Client: The target is a PARP-type domain-containing protein from Eubacteriales, possibly just one domain: MQDCRKCGLAVSDAAEPQQIRCYASGRLIPPADQLHRWQCLYYMEPVVEDGNVLTAEQLYLIKQAELDAQK

The starting antibody Fv is: VH: QVQLVQSGAEVKETGESLNISCKVSGNISRINFVSWVRQMPGNGLEWMGRIDINYSITNYRPSFQGHVTISADKSTSTAYLQWRSLKASDTAMYYCARPRGGSDDDSDDSGNYIIWGQGTMVTVSS VL: EIVMTQSPLTLPVTPGAPASISCRSSQSLLDSYGEINLDWYLQKPGQSPQLLIYLASNRLSGVPDRFSGSGSGTDFTLKISRVEAEDVGVYYCMQDLYRFDFGQGTRLEIK

Co-folded model of the target and the binder:
């Protein structure tokens, strides 16, 4: 089950950690208690590479390359 | 309140270069996206691409890739749309747009919408 | 790319009558979404696009309550309960997950 708040593209600002945004759209992700079911077309599992969790920015570039290759 | 202010109208000739700008003012978060949208005379809206100003990460509509350059200056929070050599077909209205900014301009986060710049008219004559 | 298809492309309406504009996305996002990145814009003659409805059904402050948005999955509707002369213009739906994808526009005309 996908949860956009746990997506590898989910980002928060250190100053406001409760405000989660989607790096694919830039919009706020609603609090989980306002959603009955959430599934995102561009959902990405968090990725660990060489011991480092990839950032949302890095995952976005990977997703961009995948989508561009399908054209 | 986040605002997008675009540079002024341009009248150019075919073959000239051009750089138009979109300055983001107000609260800037970890995400600082600006999209460029073209509207040719009498036509609909076309997304050209997007940049994250903070990291200069771009995403182009394929039909525009190689034909325009989207860039940014992080220090001034400004996005740019650039042509090396204008064509008459580049005559259009150009908008910048982005998700509404952070919470410094009010406490009501229910306003989860896209804000737009005022537009920059570019006229290219041969 | 998500293709956004609007219908009708031209909509002549008698003043005071209701109007309905359809937008269909090429990708089914799912059976139930709390939030969908689907906005409605109106571009009046000679003006920039103005936001009416964001996230499928939320009316922007200042937009008259005769405008409403609804839908889920791939099918979305903008309704105007009673069309007024000031409503003339082109209506666009837009999806902004990953990129902006605009519908072709629906030209609303007073007949």
């Amino acid at each position: 089950m996908q949860d956009c708040r746990k997506c590898g593209l989910a980002v928060s600002d250190a100053a406001e950690p409760q405000q989660i945004r989607c790096y694919a759209s830039g919009r706020l992700i609603p609090p989980a208690d306002q959603l009955h079911r959430w599934q995102c077309l561009y959902y990405m599992e968090p990725v660990v590479e060489d011991g480092n969790v990839l950032t949302a920015e890095q995952l976005y570039l990977i997703k961009q390359a995948e989508l561009d290759a399908q054209k | 309140q986040v605002q997008l202010v675009q540079s002024g109208a341009e009248v150019k000739e075919t073959g000239e270069s051009l750089n138009i700008s979109c300055k983001v003012s107000g609260n800037i978060s970890r995400i600082n996206f600006v999209s460029w949208v073209r509207q040719m005379p009498g036509n609909g809206l076309e997304w050209m691409g997007r940049i994250d100003i903070n990291y200069s990460i771009t995403n182009y509509r394929p039909s525009f890739q190689g034909h325009v350059t989207i860039s940014a200056d992080k220090s001034t929070s400004t996005a740019y749309l650039q042509w090396r050599s204008l064509k008459a077909s580049d005559t259009a209205m150009y908008y910048c747009a982005r998700p509404r900014g952070g919470s410094d301009d009010d406490s009501d986060d229910s306003g989860n919408y896209i804000i737009w710049g005022q537009g920059t008219m570019v006229t290219v004559s041969s | 790319e998500i293709v956004m298809t609007q219908s009708p492309l031209t909509l002549p309406v008698t003043p005071g009558a209701p109007a309905s504009i359809s937008c269909r996305s090429s990708q089914s996002l799912l059976d139930s979404y709390g939030e969908i990145n689907l906005d409605w814009y109106l571009q009046k003659p000679g003006q920039s696009p103005q936001l009416l409805i964001y996230l499928a059904s939320n009316r922007l402050s200042g937009v008259p309550d005769r405008f409403s948005g609804s839908g889920s999955g791939t099918d979305f509707t903008l309704k105007i309960s009673r069309v007024e002369a000031e409503d003339v213009g082109v209506y666009y739906c837009m999806q902004d997950l990953y990129r902006f994808d605009f519908g072709q526009g629906t030209r609303l005309e007073i007949k």

Where do they meet?

Consultant: On target loops around R21 to L28 and a helix bearing E57 and Y60. Binder residues take H: or L: for heavy or light chain, numbered sequentially along each; target residues have no prefix. Every structure and outcome here is computed, with nothing measured.

Client: The first round combines L:L30M, L:Y33R and L:N37K in CDR-L1. The first two positions graze W38, the third S25 and R27. Does binding improve?

Consultant: No, predicted binding declines, and no reliable pose emerges. Added positive charge near R27 and R37 may be unwelcome, but the edits can't be separated.

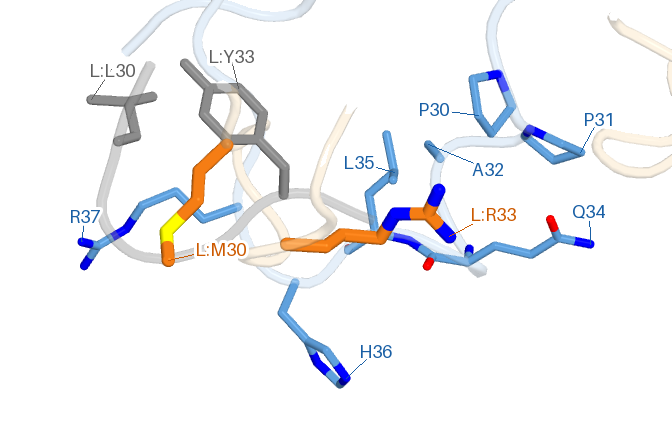
L:Y33R and L:L30M on the earlier pose near target P30 to R37, with old side chains gray, new ones orange and the target blue. Dashes in these pictures mark polar contacts in a single prediction; the text counts only contacts that most of the models share.

Client: H:G111, in CDR-H3, has no steady contact. Does H:G111D reduce binding?

Consultant: Yes, the prediction is weaker. The aspartate finds no partner, while H:R100 loses its backbone hydrogen bond to R21 and L:E35 leaves P30. Replacing flexible glycine may disturb the loop.

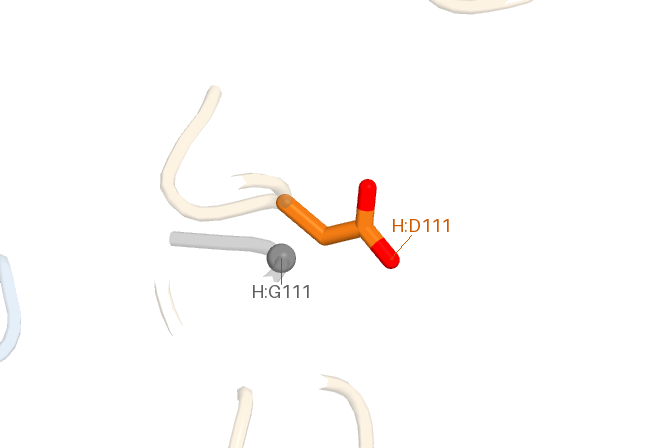
H:G111D, with no target residue close enough to draw.

Client: L:Y98, in CDR-L3, rests against Y42, Y60, Q64 and L67. Is binding better after L:Y98F, or not?

Consultant: Not better; about unchanged in the model. Phenylalanine keeps that packing and adds a backbone hydrogen bond with A24, so the hydroxyl seems dispensable. The starting design stays.

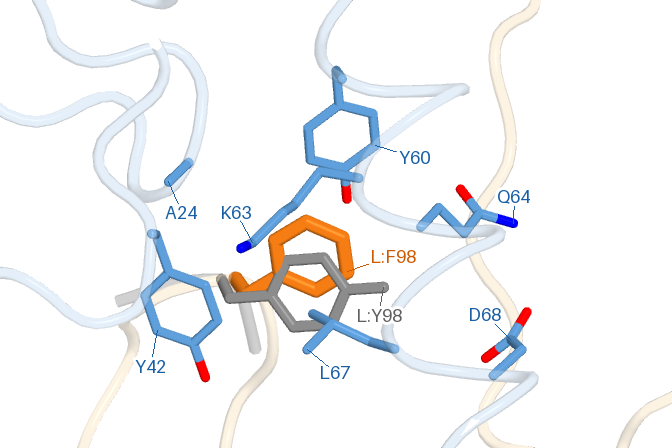
L:Y98F among target A24, Y42, Y60, Q64 and L67.

Client: H:D104, in CDR-H3, lacks a steady partner. How does H:D104Y alter the interaction?

Consultant: It is predicted to strengthen, making this the running best. The pose shifts, and tyrosine lies against P30, P31 and Q34, hydrogen-bonding to Q34. Aromatic rings sit well on prolines, which may explain the gain.

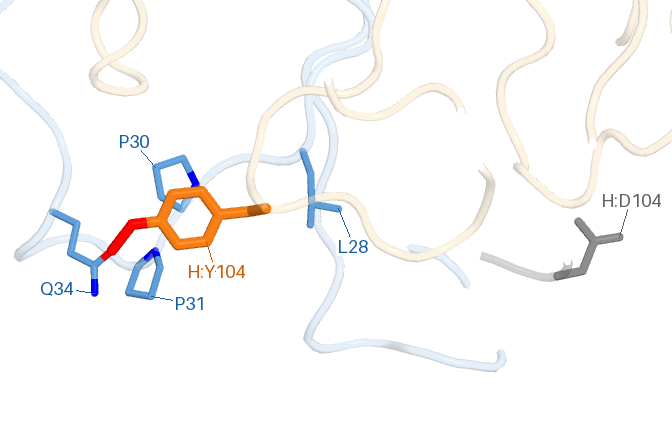
H:D104Y near target P30, P31 and Q34, with the old binder laid onto the new pose.

Client: Does H:Y104F, at that same contact with the prolines and Q34, show enhanced affinity over the running best?

Consultant: No, predicted affinity falls sharply, with no dependable pose. Only the hydroxyl is removed, so its bond to Q34 may matter in this particular arrangement. Tyrosine stays.

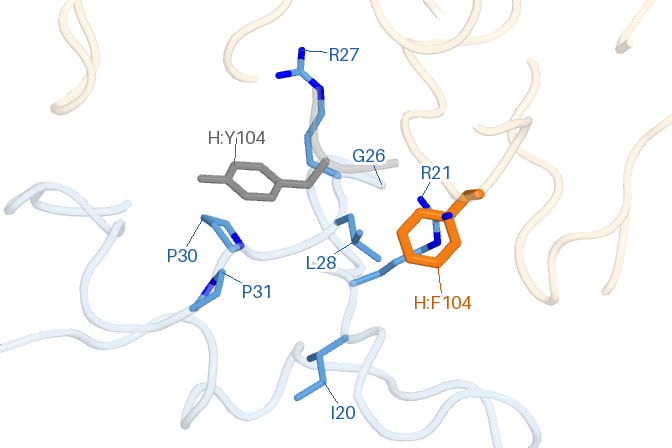
H:Y104F on the earlier pose, near target L28, P30 and P31.

Client: H:F33, in CDR-H1, touches Y23 and G26; H:P99 and H:G111 have no steady contacts. Should H:F33W, H:P99R and H:G111D go into affinity maturation?

Consultant: Yes; they are predicted to boost binding, and all carry forward. Tryptophan packs against Y23 and Y60 and hydrogen-bonds to the Y23 backbone, plausibly through its ring NH. Arginine lies against R27 despite their like charges. Aspartate forms a salt bridge with R21 and engages L28. No edit gets sole credit, though H:G111D hurt earlier, so its surroundings seem to matter.

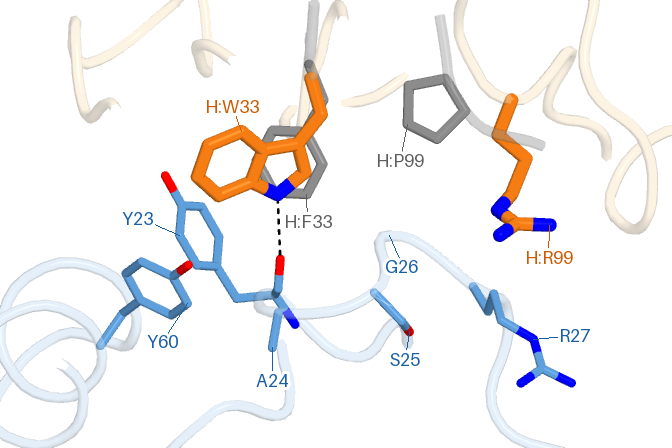
H:F33W and H:P99R beside target Y23 to R27 and Y60.

Client: With H:R99 against the positive R27, does H:R99D improve on the running best?

Consultant: No, modelled binding drops steeply and the pose becomes uncertain. Simple charge pairing suggests the opposite. Aspartate may be too short for arginine's packing, or may sit badly in an already acidic loop.

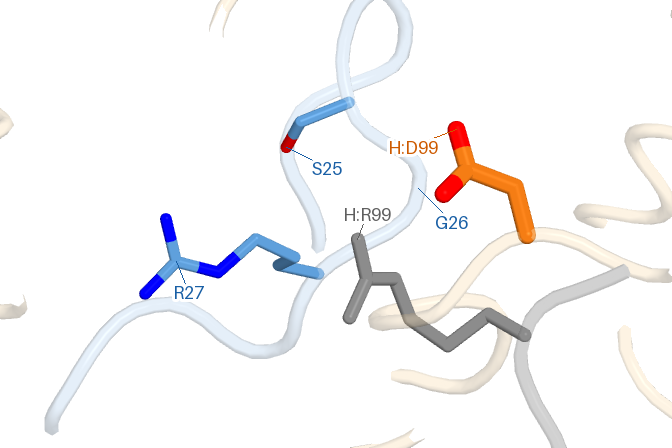
H:R99D on the earlier pose, beside target S25, G26 and R27.

Client: L:D31, in CDR-L1, now forms a salt bridge with R27. Does L:D31S reduce binding?

Consultant: No, predicted binding holds. Serine makes no steady contact, so that bridge appears expendable. The running best is unchanged.

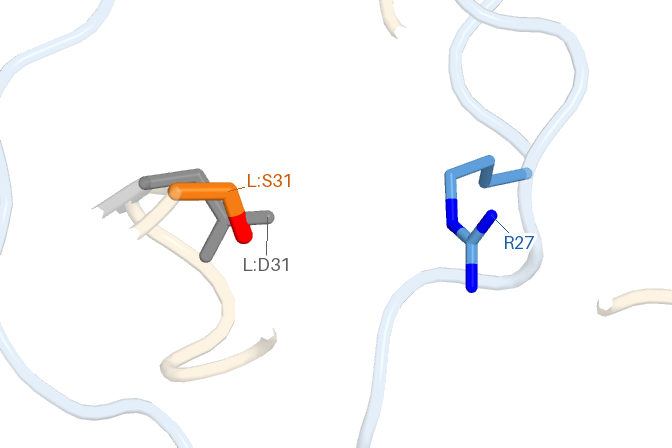
L:D31S near target R27.

Client: L:N37 hydrogen-bonds to R27. Is binding better after L:N37S, or not?

Consultant: Not better; it is predicted to stay level, so asparagine remains. The shorter serine loses the bond, suggesting that this link to R27 also contributes little.

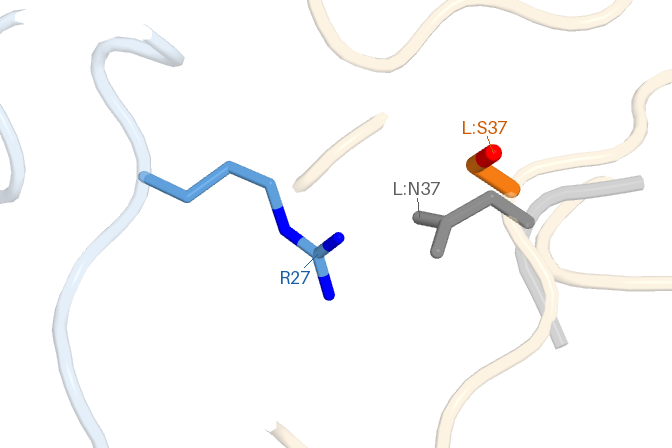
L:N37S near target R27.

Client: H:W33 holds Y23 and Y60, H:D111 holds R21 and L28, and L:Y98 now touches A24, S25 and Y42. How do H:W33V, H:D111E and L:Y98L alter the interaction?

Consultant: It is greatly diminished in the prediction, with no convincing pose. Losing two aromatic rings probably removes packing, though the longer acid could contribute too.

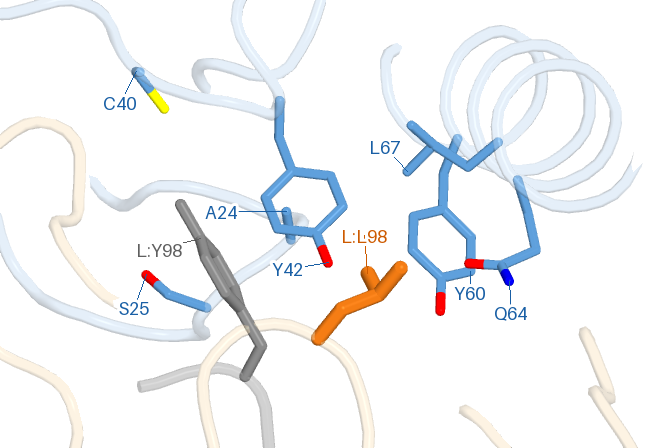
L:Y98L near target A24, S25, Y42 and Y60.

Client: In CDR-H2, H:D52 hydrogen-bonds to Y23 and H:N59 to Y60, while H:G101 in CDR-H3 brushes R21. Do H:D52Y, H:N59D and H:G101F enhance affinity?

Consultant: No, computed affinity is much lower, and no pose is trustworthy. Two bulky rings may crowd the site, and both tyrosine contacts are at risk, but the culprit is unclear.

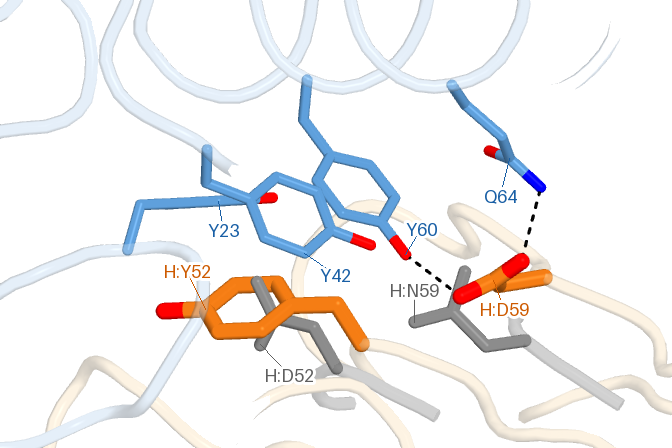
H:N59D and H:D52Y near target Y23, Y42, Y60 and Q64.

Client: H:Y55 hydrogen-bonds to E57, H:Y104 now engages Q19, I20, L28 and I29, and L:S32 lightly meets C4 and H36, among others. Should H:Y55K, H:Y104F and L:S32N go into maturation?

Consultant: Optional; predicted binding seems unaffected, and they are left out. Lysine touches E57 without a salt bridge, phenylalanine moves to D13 and A15, and asparagine bonds to the H36 and W38 backbones. H:D111 loses its R21 bridge, so gains may offset losses. The cost of H:Y104F apparently depends on context.

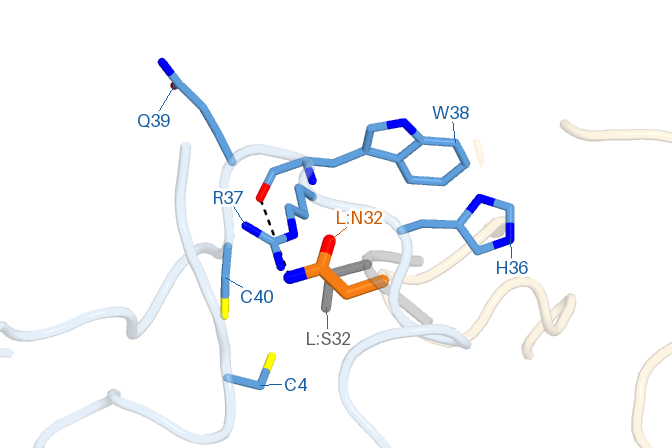
L:S32N beside target C4, H36 and W38.

Client: Next, H:Y55K and H:Y104D change those same two tyrosines, with L:L30Q at a position lacking steady contact. Does binding improve?

Consultant: No, it is predicted to be on a par, so nothing carries forward. Lysine again touches E57; the other two find no partner. Even the ring at H:104 seems dispensable in this combination.

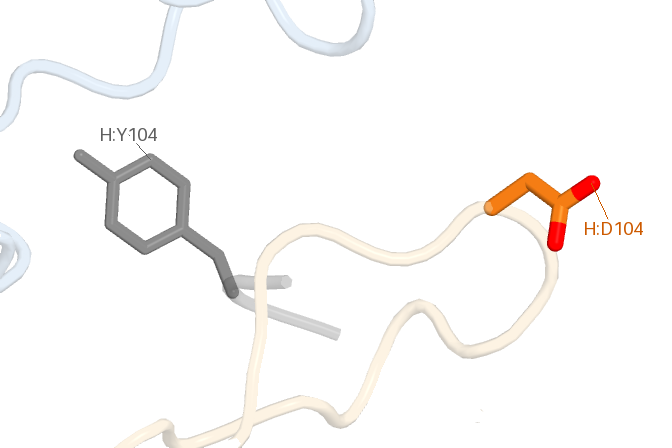
H:Y104D, with the old binder laid onto the new pose and no target residue close enough to draw.

Client: Does L:D31R, reversing the charge that pairs with R27, reduce binding?

Consultant: No, it holds in the model. Arginine merely skims W38, again suggesting the bridge is unnecessary. Aspartate stays for now.

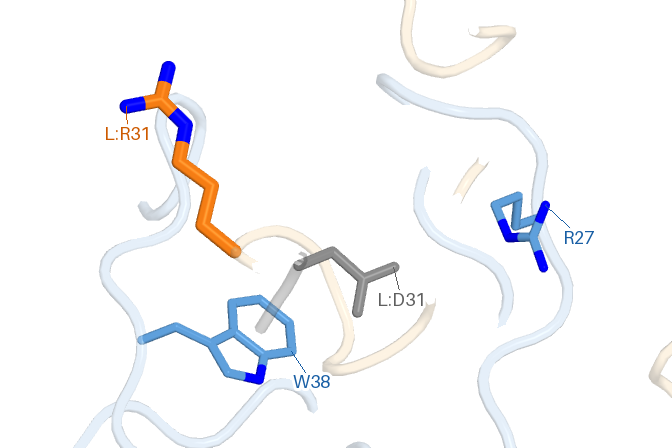
L:D31R near target R27 and W38.

Client: H:R30 contacts V11 to D13 and pairs with E57, H:R50 hydrogen-bonds to Y60 and the A24 backbone, and L:G34 has no steady contact. Is binding better after H:R30S, H:R50E and L:G34E, or not?

Consultant: It's predicted to be far worse, with no settled pose. Removing two well-connected arginines and adding acids near the acidic E57 end of the site or elsewhere could each contribute.

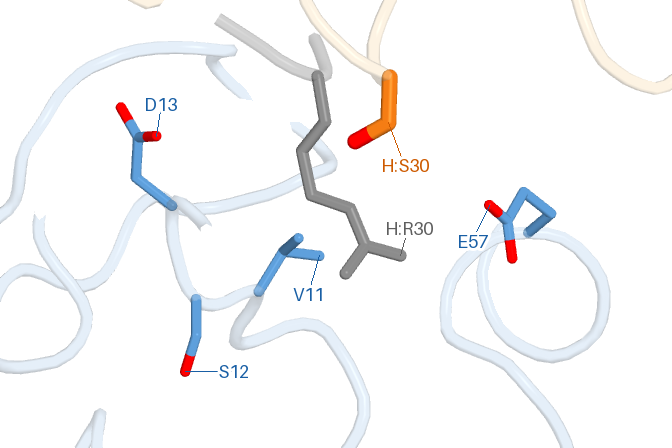
H:R30S near target V11, S12, D13 and E57.

Client: H:I31, in CDR-H1, nestles against V11, R21, Y23 and G26. How does H:I31V alter the interaction?

Consultant: It leaves predicted strength about the same. The smaller valine keeps R21 and Y23, perhaps the contacts that count. Isoleucine is retained.

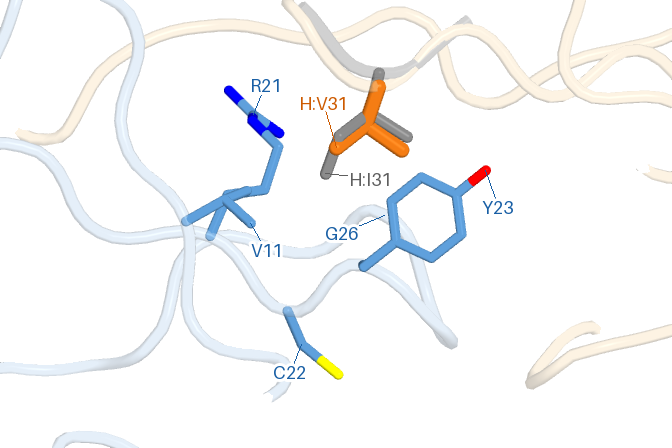
H:I31V among target V11, R21, Y23 and G26.

Client: Does L:D31E, lengthening the acid paired with R27, show enhanced affinity?

Consultant: Yes, enhanced in the prediction, and it becomes the running best. Yet glutamate gives up the bridge and only grazes W38. Meanwhile H:N112 gains a hydrogen bond to R27, and H:R99 one to the S25 backbone. The benefit may be indirect; glutamate's own contacts don't explain it.

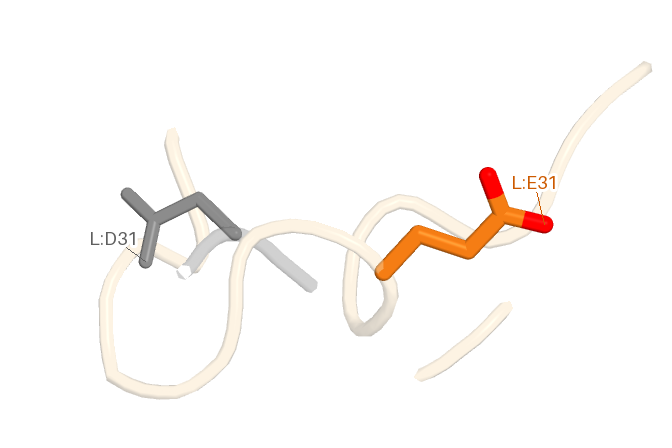
L:D31E, with the old binder laid onto the new pose and no target residue close enough to draw.

Client: H:R50 bonds to A24 and Y60, H:D108 has no steady contact, and H:D111 pairs with R21. Should H:R50F, H:D108M and H:D111W go into maturation?

Consultant: No; they are predicted to undermine binding badly. Methionine reaches L28 and P30, and tryptophan Q19 and L28, but the R21 bridge is gone and phenylalanine hardly meets Y60. Extra hydrophobic packing apparently can't replace those polar links.

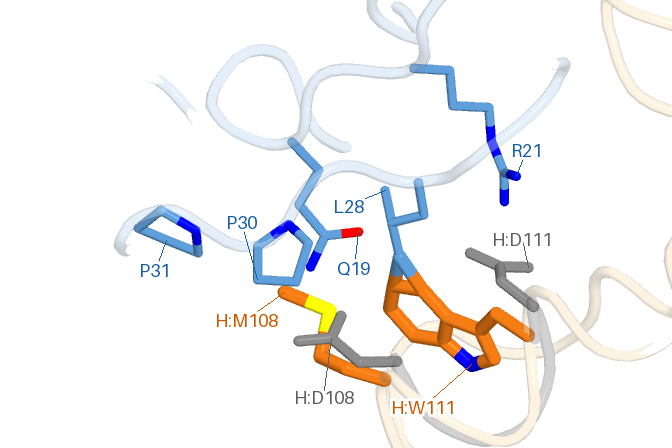
H:D111W and H:D108M near target Q19, R21, L28 and P30.

Client: Which design is best overall, and what does this target want?

Consultant: The best carries H:F33W, H:P99R, H:D104Y, H:G111D and L:D31E. It has a confidently modelled interface and is predicted to bind far better than the start: VH: QVQLVQSGAEVKETGESLNISCKVSGNISRINWVSWVRQMPGNGLEWMGRIDINYSITNYRPSFQGHVTISADKSTSTAYLQWRSLKASDTAMYYCARRRGGSYDDSDDSDNYIIWGQGTMVTVSS VL: EIVMTQSPLTLPVTPGAPASISCRSSQSLLESYGEINLDWYLQKPGQSPQLLIYLASNRLSGVPDRFSGSGSGTDFTLKISRVEAEDVGVYYCMQDLYRFDFGQGTRLEIK

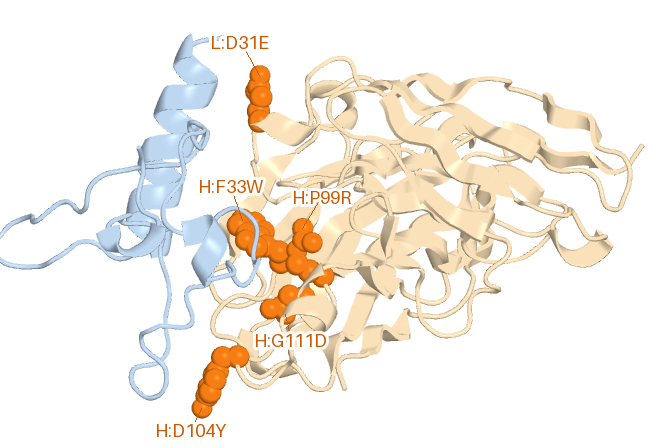
The final complex, target pale blue and binder pale orange, with side chains that differ from the start as orange spheres.

The predictions favor aromatics at H:33 against Y23 and Y60 and at L:98 against Y42, with a branched hydrophobic residue at H:31. They favor polar partners around that core: H:R30 for the S12 backbone, H:R50 for A24 and Y60, H:D52 for Y23, H:N59 for Y60 and H:D111 for R21. Much of this evidence comes from combined edits, so individual roles remain inferred.

They also favor arginine at H:99, glutamate at L:31 and, depending on context, tyrosine at H:104, which ends up against D13, E16 and Q19. They argue against shrinking the core aromatics, trading polar anchors for bulk, or placing aspartate at H:99 simply because R27 is positive.